# Antibody variants against a bacterial thioesterase-like protein

The target is a bacterial fluoroacetyl-CoA-specific thioesterase-like domain-containing protein.

Target sequence (residues unprefixed): MKTESLMPGLTRTQTYETGERMRATQLQSDVFSTPAMIGLMEGTCVRLTEPFLDENEQTVGIHVDVYHTAATKIGQSVTITAELLEVKGNKIRYAVTAKNDSGTQIGHGTHWRAVINTKKFSKE

Starting antibody Fv (heavy chain H:, light chain L:, each numbered sequentially): VH: QVQLVQSGAEVKKPGASVKVSCKASGYTITDYIMNWMRQAPGQGLEWMGWIFALAGKITYADKFQGRVTFTLDTSISTAYMELSRLRSDDTAVYYCARNGSPSESPLVGTIWGQGTLVTVSS VL: DVVMTQSPLSLPVTLGQPASISCRSSQSLQLGYYGIYLHWYLQKPGQSPQLLIYEASQRFSGVPDRFSGSGSGTDFTLKISRVEAEDVGVYYCMQSLNGKYTFGQGTKLEIK

Co-folded model of the target and the binder:
């Protein structure tokens, strides 16, 4: 990992269309689930930093601290923003927010990921 | 307005090298991934690799490892692809293509140069 | 290496009719919610390739809504709901998993 090129303030914004696999299955209405929102937040963090990682590196999630503050109907889009906040050793901290088609912020919080070596992690 | 303008067509003999230029305007070339692709006559697209100066990274496709070199001259906003030990099957149109930034989707080639025909013949 | 296989390789279509192109990868291009690393390009005759669909289903800016992408895992489809004359060209799927890219063989769409 080239730590010096991972600077605080790097951001990624990505819009996702929500679909049936993202529905809260315990509800009678077509509501976008909290686990799906967290998954999209995590994915946006991964995509923000993956261009900076070495060939044999990837990140794994180690902490999630987010709030899901408003409902969104399945079929609407969700826009995730991830911002790199700090790099501490092999760990990266991100701020995350989510907004729906109405412009309503539906979630926010922070996320930590750890950089691992995929050859070392998956092999002997 | 983002543009990529490539150098003109070249004719080379087998065993020579070619260096294709790709001049970028409307953005800072160090801040975006620059891909190189090629397309042999009547054939499909083939990815050769990319350079990302902000991350200090260059990735070459395995097929071209050891024969291709990507460089940037930031003072004139120009990317270069040099292919050595040319063979007749290196005859192709060579393209540069810029990805979106880490801050923007999509993270794949969205702005393409016009292409540079390189002909390798004896 | 990830191998990308398109079908059909040649696709003659009557104007105004739908068209469908299949793309299969040798390994999954979907990593949970991290994204789908499959994209579609069109190369019109005499032109550089242009991005149509990224991440399997996201239309790029300026792409008409008659183009749609779908699929997950290893199987992906590009659909054109109503083929127009300007849609003629070669369609490529492309994978971007692990920072090394691979194109499919291409599907030549022609008006019959």
């Amino acid at each position: 990992m080239k730590t010096e090129s991972l600077m605080p303030g790097l951001t990624r914004t990505q819009t996702y269309e929500t679909g049936e696999r993202m529905r809260a299955t315990q509800l009678q209405s077509d509501v976008f689930s909290t686990p799906a929102m967290i998954g999209l937040m995590e994915g946006t963090c991964v995509r923000l930093t993956e261009p900076f990682l070495d060939e044999n590196e990837q990140t794994v999630g180690i902490h999630v601290d987010v709030y899901h503050t408003a409902a969104t109907k399945i079929g609407q889009s969700v826009t995730i923003t991830a911002e790199l906040l700090e790099v501490k050793g092999n760990k990266i901290r991100y701020a995350v927010t989510a907004k729906n088609d109405s412009g309503t912020q539906i979630g926010h919080g922070t996320h930590w990921r750890a950089v691992i070596n995929t050859k070392k992690f998956s092999k002997e | 307005q983002v543009q990529l303008v490539q150098s003109g067509a070249e004719v080379k003999k087998p065993g020579a090298s070619v260096k294709v230029s790709c001049k970028a305007s409307g953005y800072t070339i160090t801040d975006y991934i620059m891909n190189w692709m090629r397309q042999a006559p009547g054939q499909g697209l083939e990815w050769m690799g990319w350079i990302f100066a902000l991350a200090g990274k260059i990735t070459y496709a395995d097929k071209f490892q050891g024969r291709v070199t990507f460089t940037l001259d930031t003072s004139i906003s120009t990317a270069y692809m040099e292919l050595s030990r040319l063979r007749s099957d290196d005859t192709a149109v060579y393209y540069c293509a810029r990805n979106g930034s880490p801050s923007e989707s999509p993270l794949v080639g969205t702005i393409w140069g016009q292409g540079t025909l390189v002909t390798v013949s004896s | 290496d990830v191998v990308m296989t398109q079908s059909p390789l040649s696709l003659p279509v009557t104007l105004g009719q739908p068209a469908s192109i299949s793309c299969r990868s040798s390994q999954s291009l979907q990593l949970g919610y991290y994204g789908i690393y499959l994209h579609w390009y069109l190369q019109k005759p005499g032109q550089s390739p242009q991005l149509l669909i990224y991440e399997a289903s996201q239309r790029f800016s300026g792409v008409p809504d008659r183009f749609s992408g779908s699929g997950s895992g290893t199987d992906f489809t590009l659909k054109i709901s109503r083929v127009e004359a300007e849609d003629v060209g070669v369609y490529y799927c492309m994978q971007s998993l692990n920072g090394k890219y691979t194109f499919g063989q291409g599907t030549k769409l022609e008006i019959k």

Every structure and binding effect described here is computed rather than measured.

## 1. H:F52W

In the starting design, our first reference, H:Phe52 rests against the target's Pro51 and Phe52. Due to H:F52W, the predicted interaction is severely undermined. No reliable pose emerges, so we can only infer that the larger indole fits poorly.

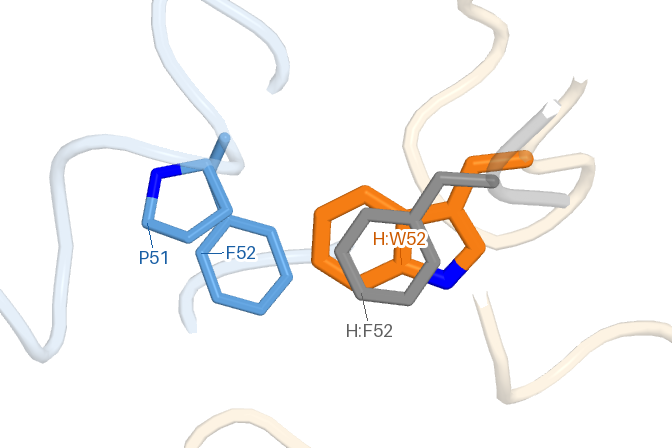
H:F52W beside Pro51 and Phe52, with the old side chain gray, the new one orange and target residues blue. These views use one predicted model apiece and draw its polar contacts as dashes; the description keeps to bonds found in a majority of the models.

## 2. H:P102I/S103N/S105P

H:Pro102 touches Phe52 and hydrogen-bonds through its backbone to Arg12. H:Ser105 also bonds to Arg12, while H:Ser103 grazes that strand. The substitutions are annotated as reducing predicted affinity.

H:Asn103 bonds to Thr11 and Thr13, and H:Pro105 meets Gln14, but both old Arg12 bonds disappear, along with the salt bridge from L:Glu55 to Arg12. These losses may outweigh the gains, although no single substitution can be blamed.

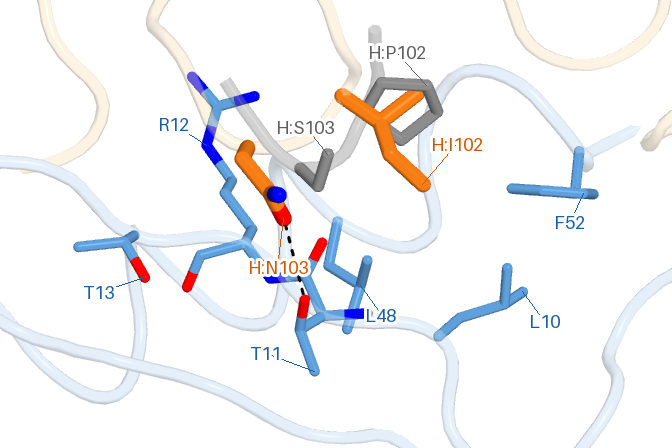
H:P102I/S103N near Thr11, Arg12, Thr13 and Phe52.

## 3. H:A55H

H:Ala55 lies against Phe52. If H:A55H goes ahead, the reference is expected to remain the better binder. Histidine keeps that contact and hydrogen-bonds to Ser5, but H:Leu54 loses its hold on Phe52. Polar bonds may be poor compensation for this hydrophobic packing.

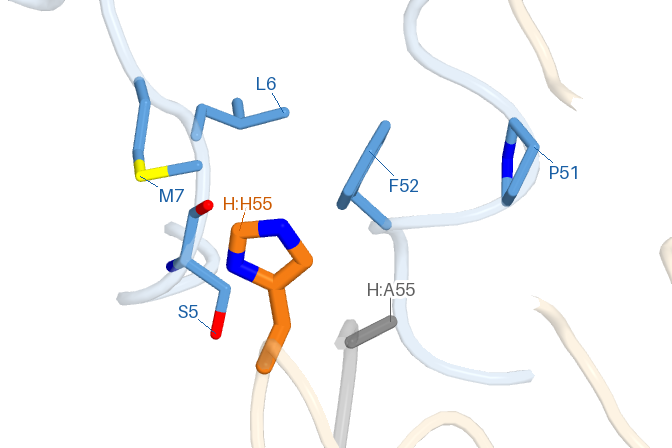
H:A55H near Ser5, Pro51 and Phe52.

## 4. L:Y33F/Y34M

In CDR-L1, L:Tyr33 contacts Ala36 and Gly39, and the L:Tyr34 backbone bonds to Arg47. The mutant is predicted to bind about as tightly as the reference. L:Phe33 makes no lasting contact, while L:Met34 covers Met22, Gly39 and Leu40, so one position apparently compensates for the other. The reference stays.

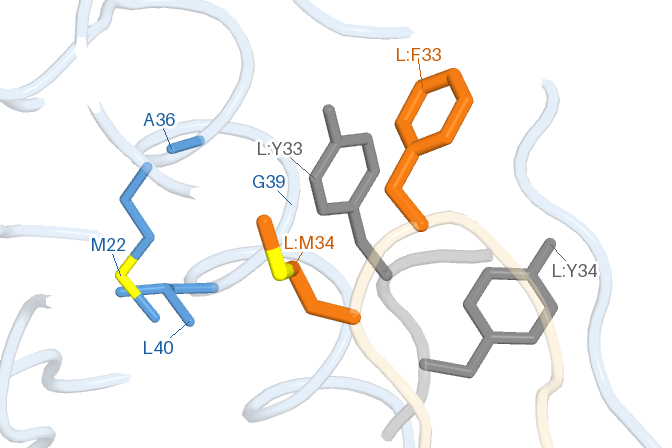
L:Y33F/Y34M near Met22, Ala36, Gly39 and Leu40, with the old binder superimposed on the new pose.

## 5. H:P102W

H:Pro102, in CDR-H3, touches both Arg12 and Phe52. Due to H:P102W, the modelled interaction is weakened. Tryptophan lies against Leu48 and Phe52 but lacks the backbone bond to Arg12, suggesting that its bulk displaces the loop.

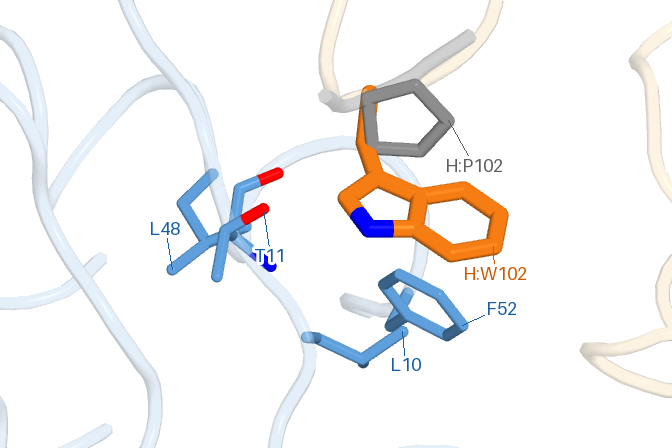
H:P102W near Leu10, Thr11, Leu48 and Phe52.

## 6. H:K57W/L:Y33V

H:Lys57 touches Leu53 and bonds to its backbone, and L:Tyr33 covers Ala36 and Gly39. The computed annotation for this pair is strongly affinity-reducing. Without a trustworthy pose, contacts cannot explain the loss or divide it between the substitutions.

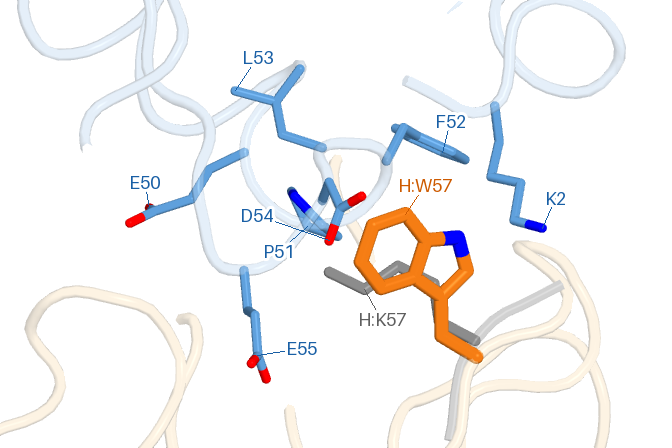
H:K57W beside the target segment from Glu50 to Glu55.

## 7. L:G35L

L:Gly35 only brushes Arg47. If L:G35L goes ahead, the reference is predicted to be outperformed. Leucine settles against Gly43, Val46 and Arg47, probably filling vacant space along the helix with nonpolar surface. The gain comes despite loss of the salt bridge between L:Glu55 and Arg12, and this mutant becomes the reference.

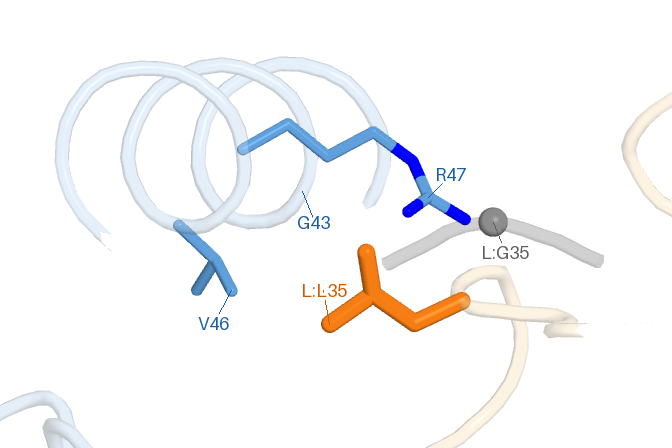
L:G35L beside Gly43, Val46 and Arg47.

## 8. L:S96D

L:Ser96, in CDR-L3, has no stable target contact. The complex with the L:S96D mutant is predicted to be tighter than the reference complex. Aspartate forms a salt bridge with Arg47, an attraction that apparently outweighs repulsion from nearby Glu50. The substitution is carried forward.

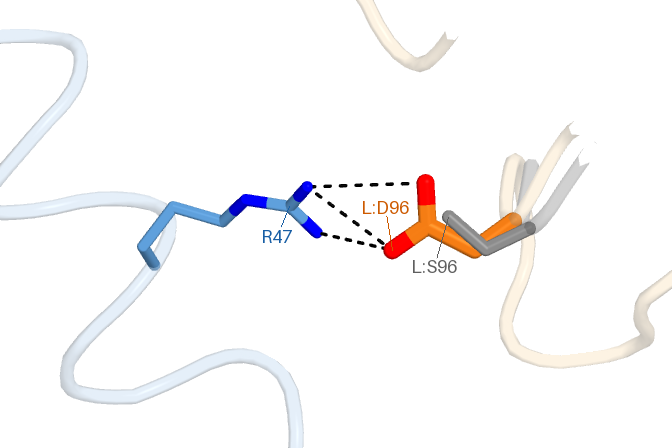
L:S96D beside Arg47.

## 9. H:P102I/L:L31R

H:Pro102 still engages Arg12 and Phe52, while L:Leu31 skims Val46 and Gln58. Due to these substitutions, the predicted interaction is reinforced, and both join the reference.

H:Ile102 keeps the backbone bond to Arg12 and nestles among Leu48, Pro51 and Phe52, while L:Arg31 hydrogen-bonds to Gln58. Either could supply the gain. The same isoleucine made little contact in mutant 2, so its fit seems to depend on its surroundings.

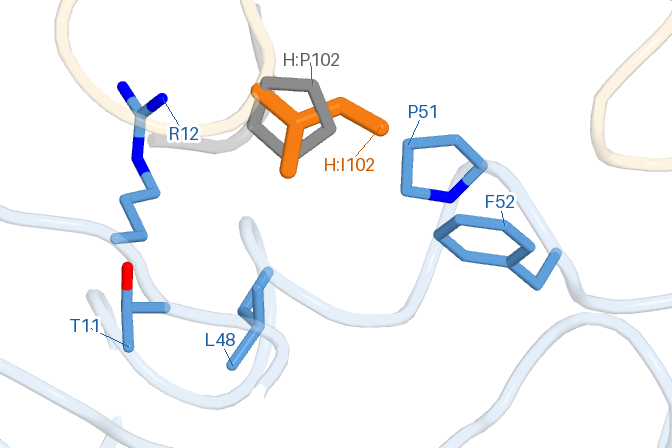
H:P102I near Arg12, Leu48, Pro51 and Phe52.

## 10. H:G56F/L:Y37V/L:D96Y

H:Gly56 grazes Lys2. L:Tyr37 lies across Arg47 and Glu50, hydrogen-bonding to the latter, and L:Asp96 pairs with Arg47. The prediction marks this combination as strongly affinity-reducing.

H:Phe56 reaches Ser5 and L:Tyr96 meets Glu50, but L:Val37 scarcely reaches Arg47. Losing both the salt bridge and the tyrosine's hydrogen bond is a plausible cause.

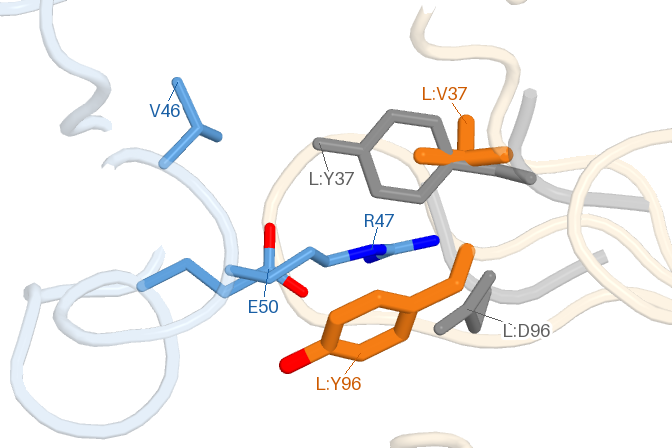
L:Y37V/D96Y near Val46, Arg47 and Glu50.

## 11. H:S105P/H:G109P/L:Y34G

The H:Ser105 backbone bonds to Arg12, and H:Gly109 has no persistent contact. L:Tyr34 now bonds to the Arg21 backbone and covers Met22, Ala36, Gly39 and Leu40. If these substitutions go ahead, the mutant is expected to outperform the reference, so all three are kept.

H:Pro105 rests on Gln14, while H:Pro109 stays off the target. L:Gly34 makes little contact, and L:Tyr33 takes over Met22 and Ala36. The prolines may stiffen CDR-H3 and glycine may make room for its neighbor, but their contributions are not separated.

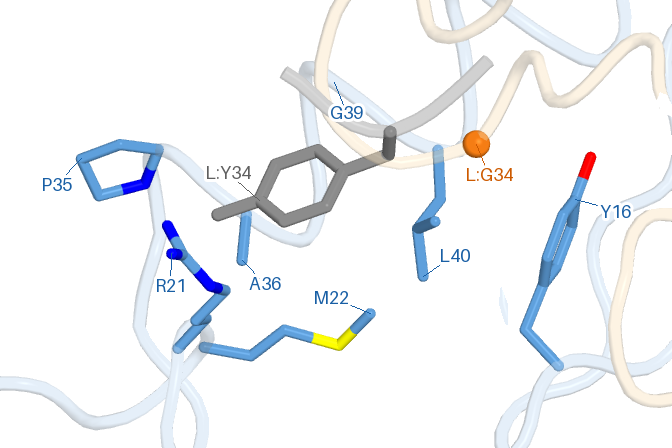
L:Y34G near Tyr16, Arg21, Met22, Ala36 and Leu40.

## 12. H:I33M/H:F52L/L:E55Y

H:Ile33 brushes Pro51, H:Phe52 sits against Pro51 and Phe52, and L:Glu55 bonds to Gln14. The mutant is predicted to bind far less tightly than the reference. Removing an aromatic contact and a polar partner could both matter, but the pose is too uncertain to tell.

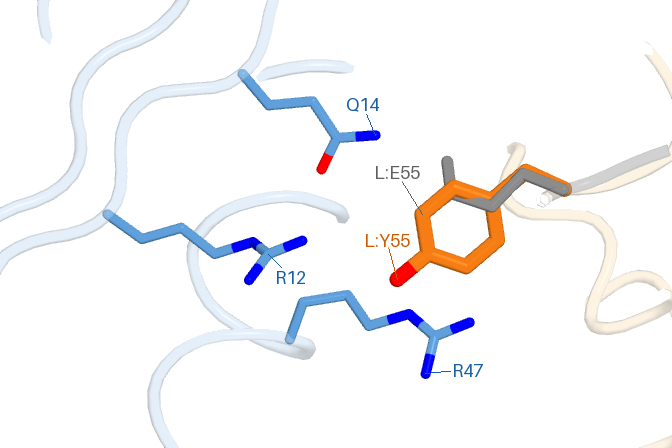
L:E55Y near Arg12, Gln14 and Arg47, with the mutant superimposed on the earlier design's pose.

## 13. H:E104R/L:G34F

H:Glu104 lightly touches Arg12 and Thr13, as L:Gly34 does Tyr16 and Leu40. The computed annotation is roughly affinity-neutral, and the reference stays.

H:Arg104 remains peripheral despite the charge reversal. L:Phe34 covers Arg21, Met22, Ala36, Gly39 and Leu40, displacing L:Tyr33 from much of that patch. As in mutant 4, the neighbors seem to trade one surface.

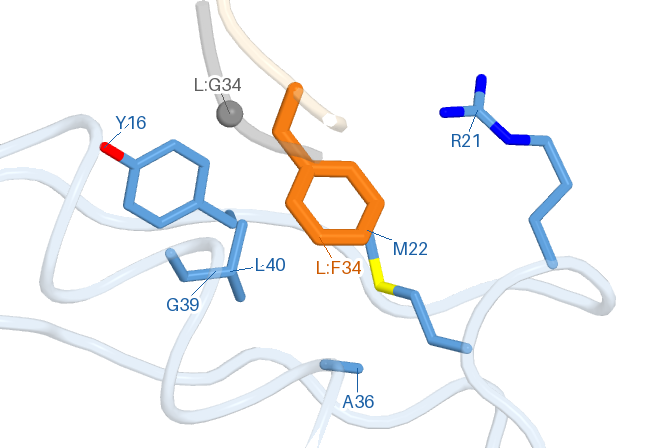
L:G34F near Arg21, Met22, Ala36, Gly39 and Leu40.

## 14. H:F52Y/H:S103M/L:I36L

H:Phe52 contacts Pro51 and Phe52, while the backbones of H:Ser103 and L:Ile36 bond to Thr13 and Arg47, respectively. Due to these substitutions, the predicted interaction is greatly undermined.

H:Tyr52 retains only Pro51, H:Met103 leans on Thr11, and L:Leu36 grazes Arg47. Both backbone bonds vanish, as does that from H:Ile102 to Arg12, so the damage may have several sources.

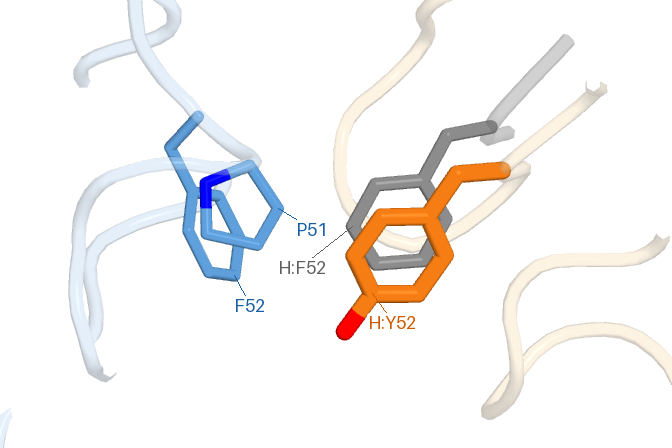
H:F52Y beside Pro51 and Phe52.

## The final design and what the target favors

Mutant 11 is the best overall, with far better predicted binding than the start. It carries H:P102I/S105P/G109P and L:L31R/Y34G/G35L/S96D.

Final sequence: VH: QVQLVQSGAEVKKPGASVKVSCKASGYTITDYIMNWMRQAPGQGLEWMGWIFALAGKITYADKFQGRVTFTLDTSISTAYMELSRLRSDDTAVYYCARNGSISEPPLVPTIWGQGTLVTVSS VL: DVVMTQSPLSLPVTLGQPASISCRSSQSLQRGYGLIYLHWYLQKPGQSPQLLIYEASQRFSGVPDRFSGSGSGTDFTLKISRVEAEDVGVYYCMQDLNGKYTFGQGTKLEIK

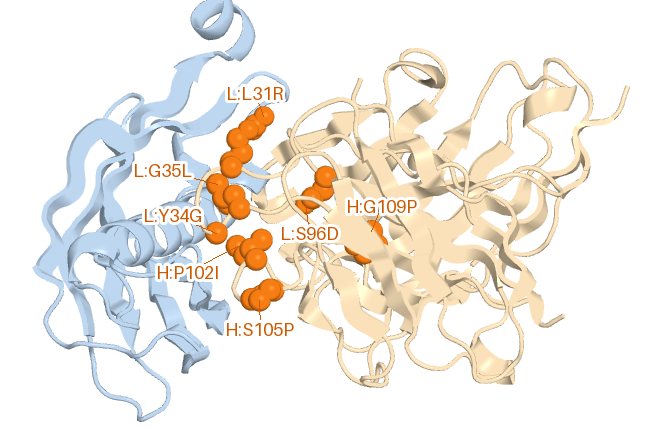
The final complex, with the target pale blue, the binder pale orange and side chains that differ from the start as orange spheres.

Along the helix from Gly43 to Glu50, the predictions favor a hydrophobic leucine at L:35 and an acidic residue at L:96 facing Arg47, the two gains traced to single substitutions. They also favor keeping L:Tyr37 against Arg47 and Glu50. For the patch around Met22 and Gly39, one large hydrophobic side chain at L:33 or L:34 appears sufficient.

Around Pro51 and Phe52, the favored arrangement has phenylalanine at H:52, leucine at H:54, a small residue at H:55 and a medium aliphatic one at H:102. Alongside it, CDR-H3 holds Arg12 and Thr13 through its backbone and sets H:Pro105 against Gln14.

The predictions disfavor tryptophan at H:52 or H:102 and histidine at H:55. Every mutant replacing H:Phe52 fares far worse, although only H:F52W tests that position alone. They also argue against adding contacts at the expense of the Arg47 salt bridge from L:Asp96 or the Arg12 backbone bond from H:102.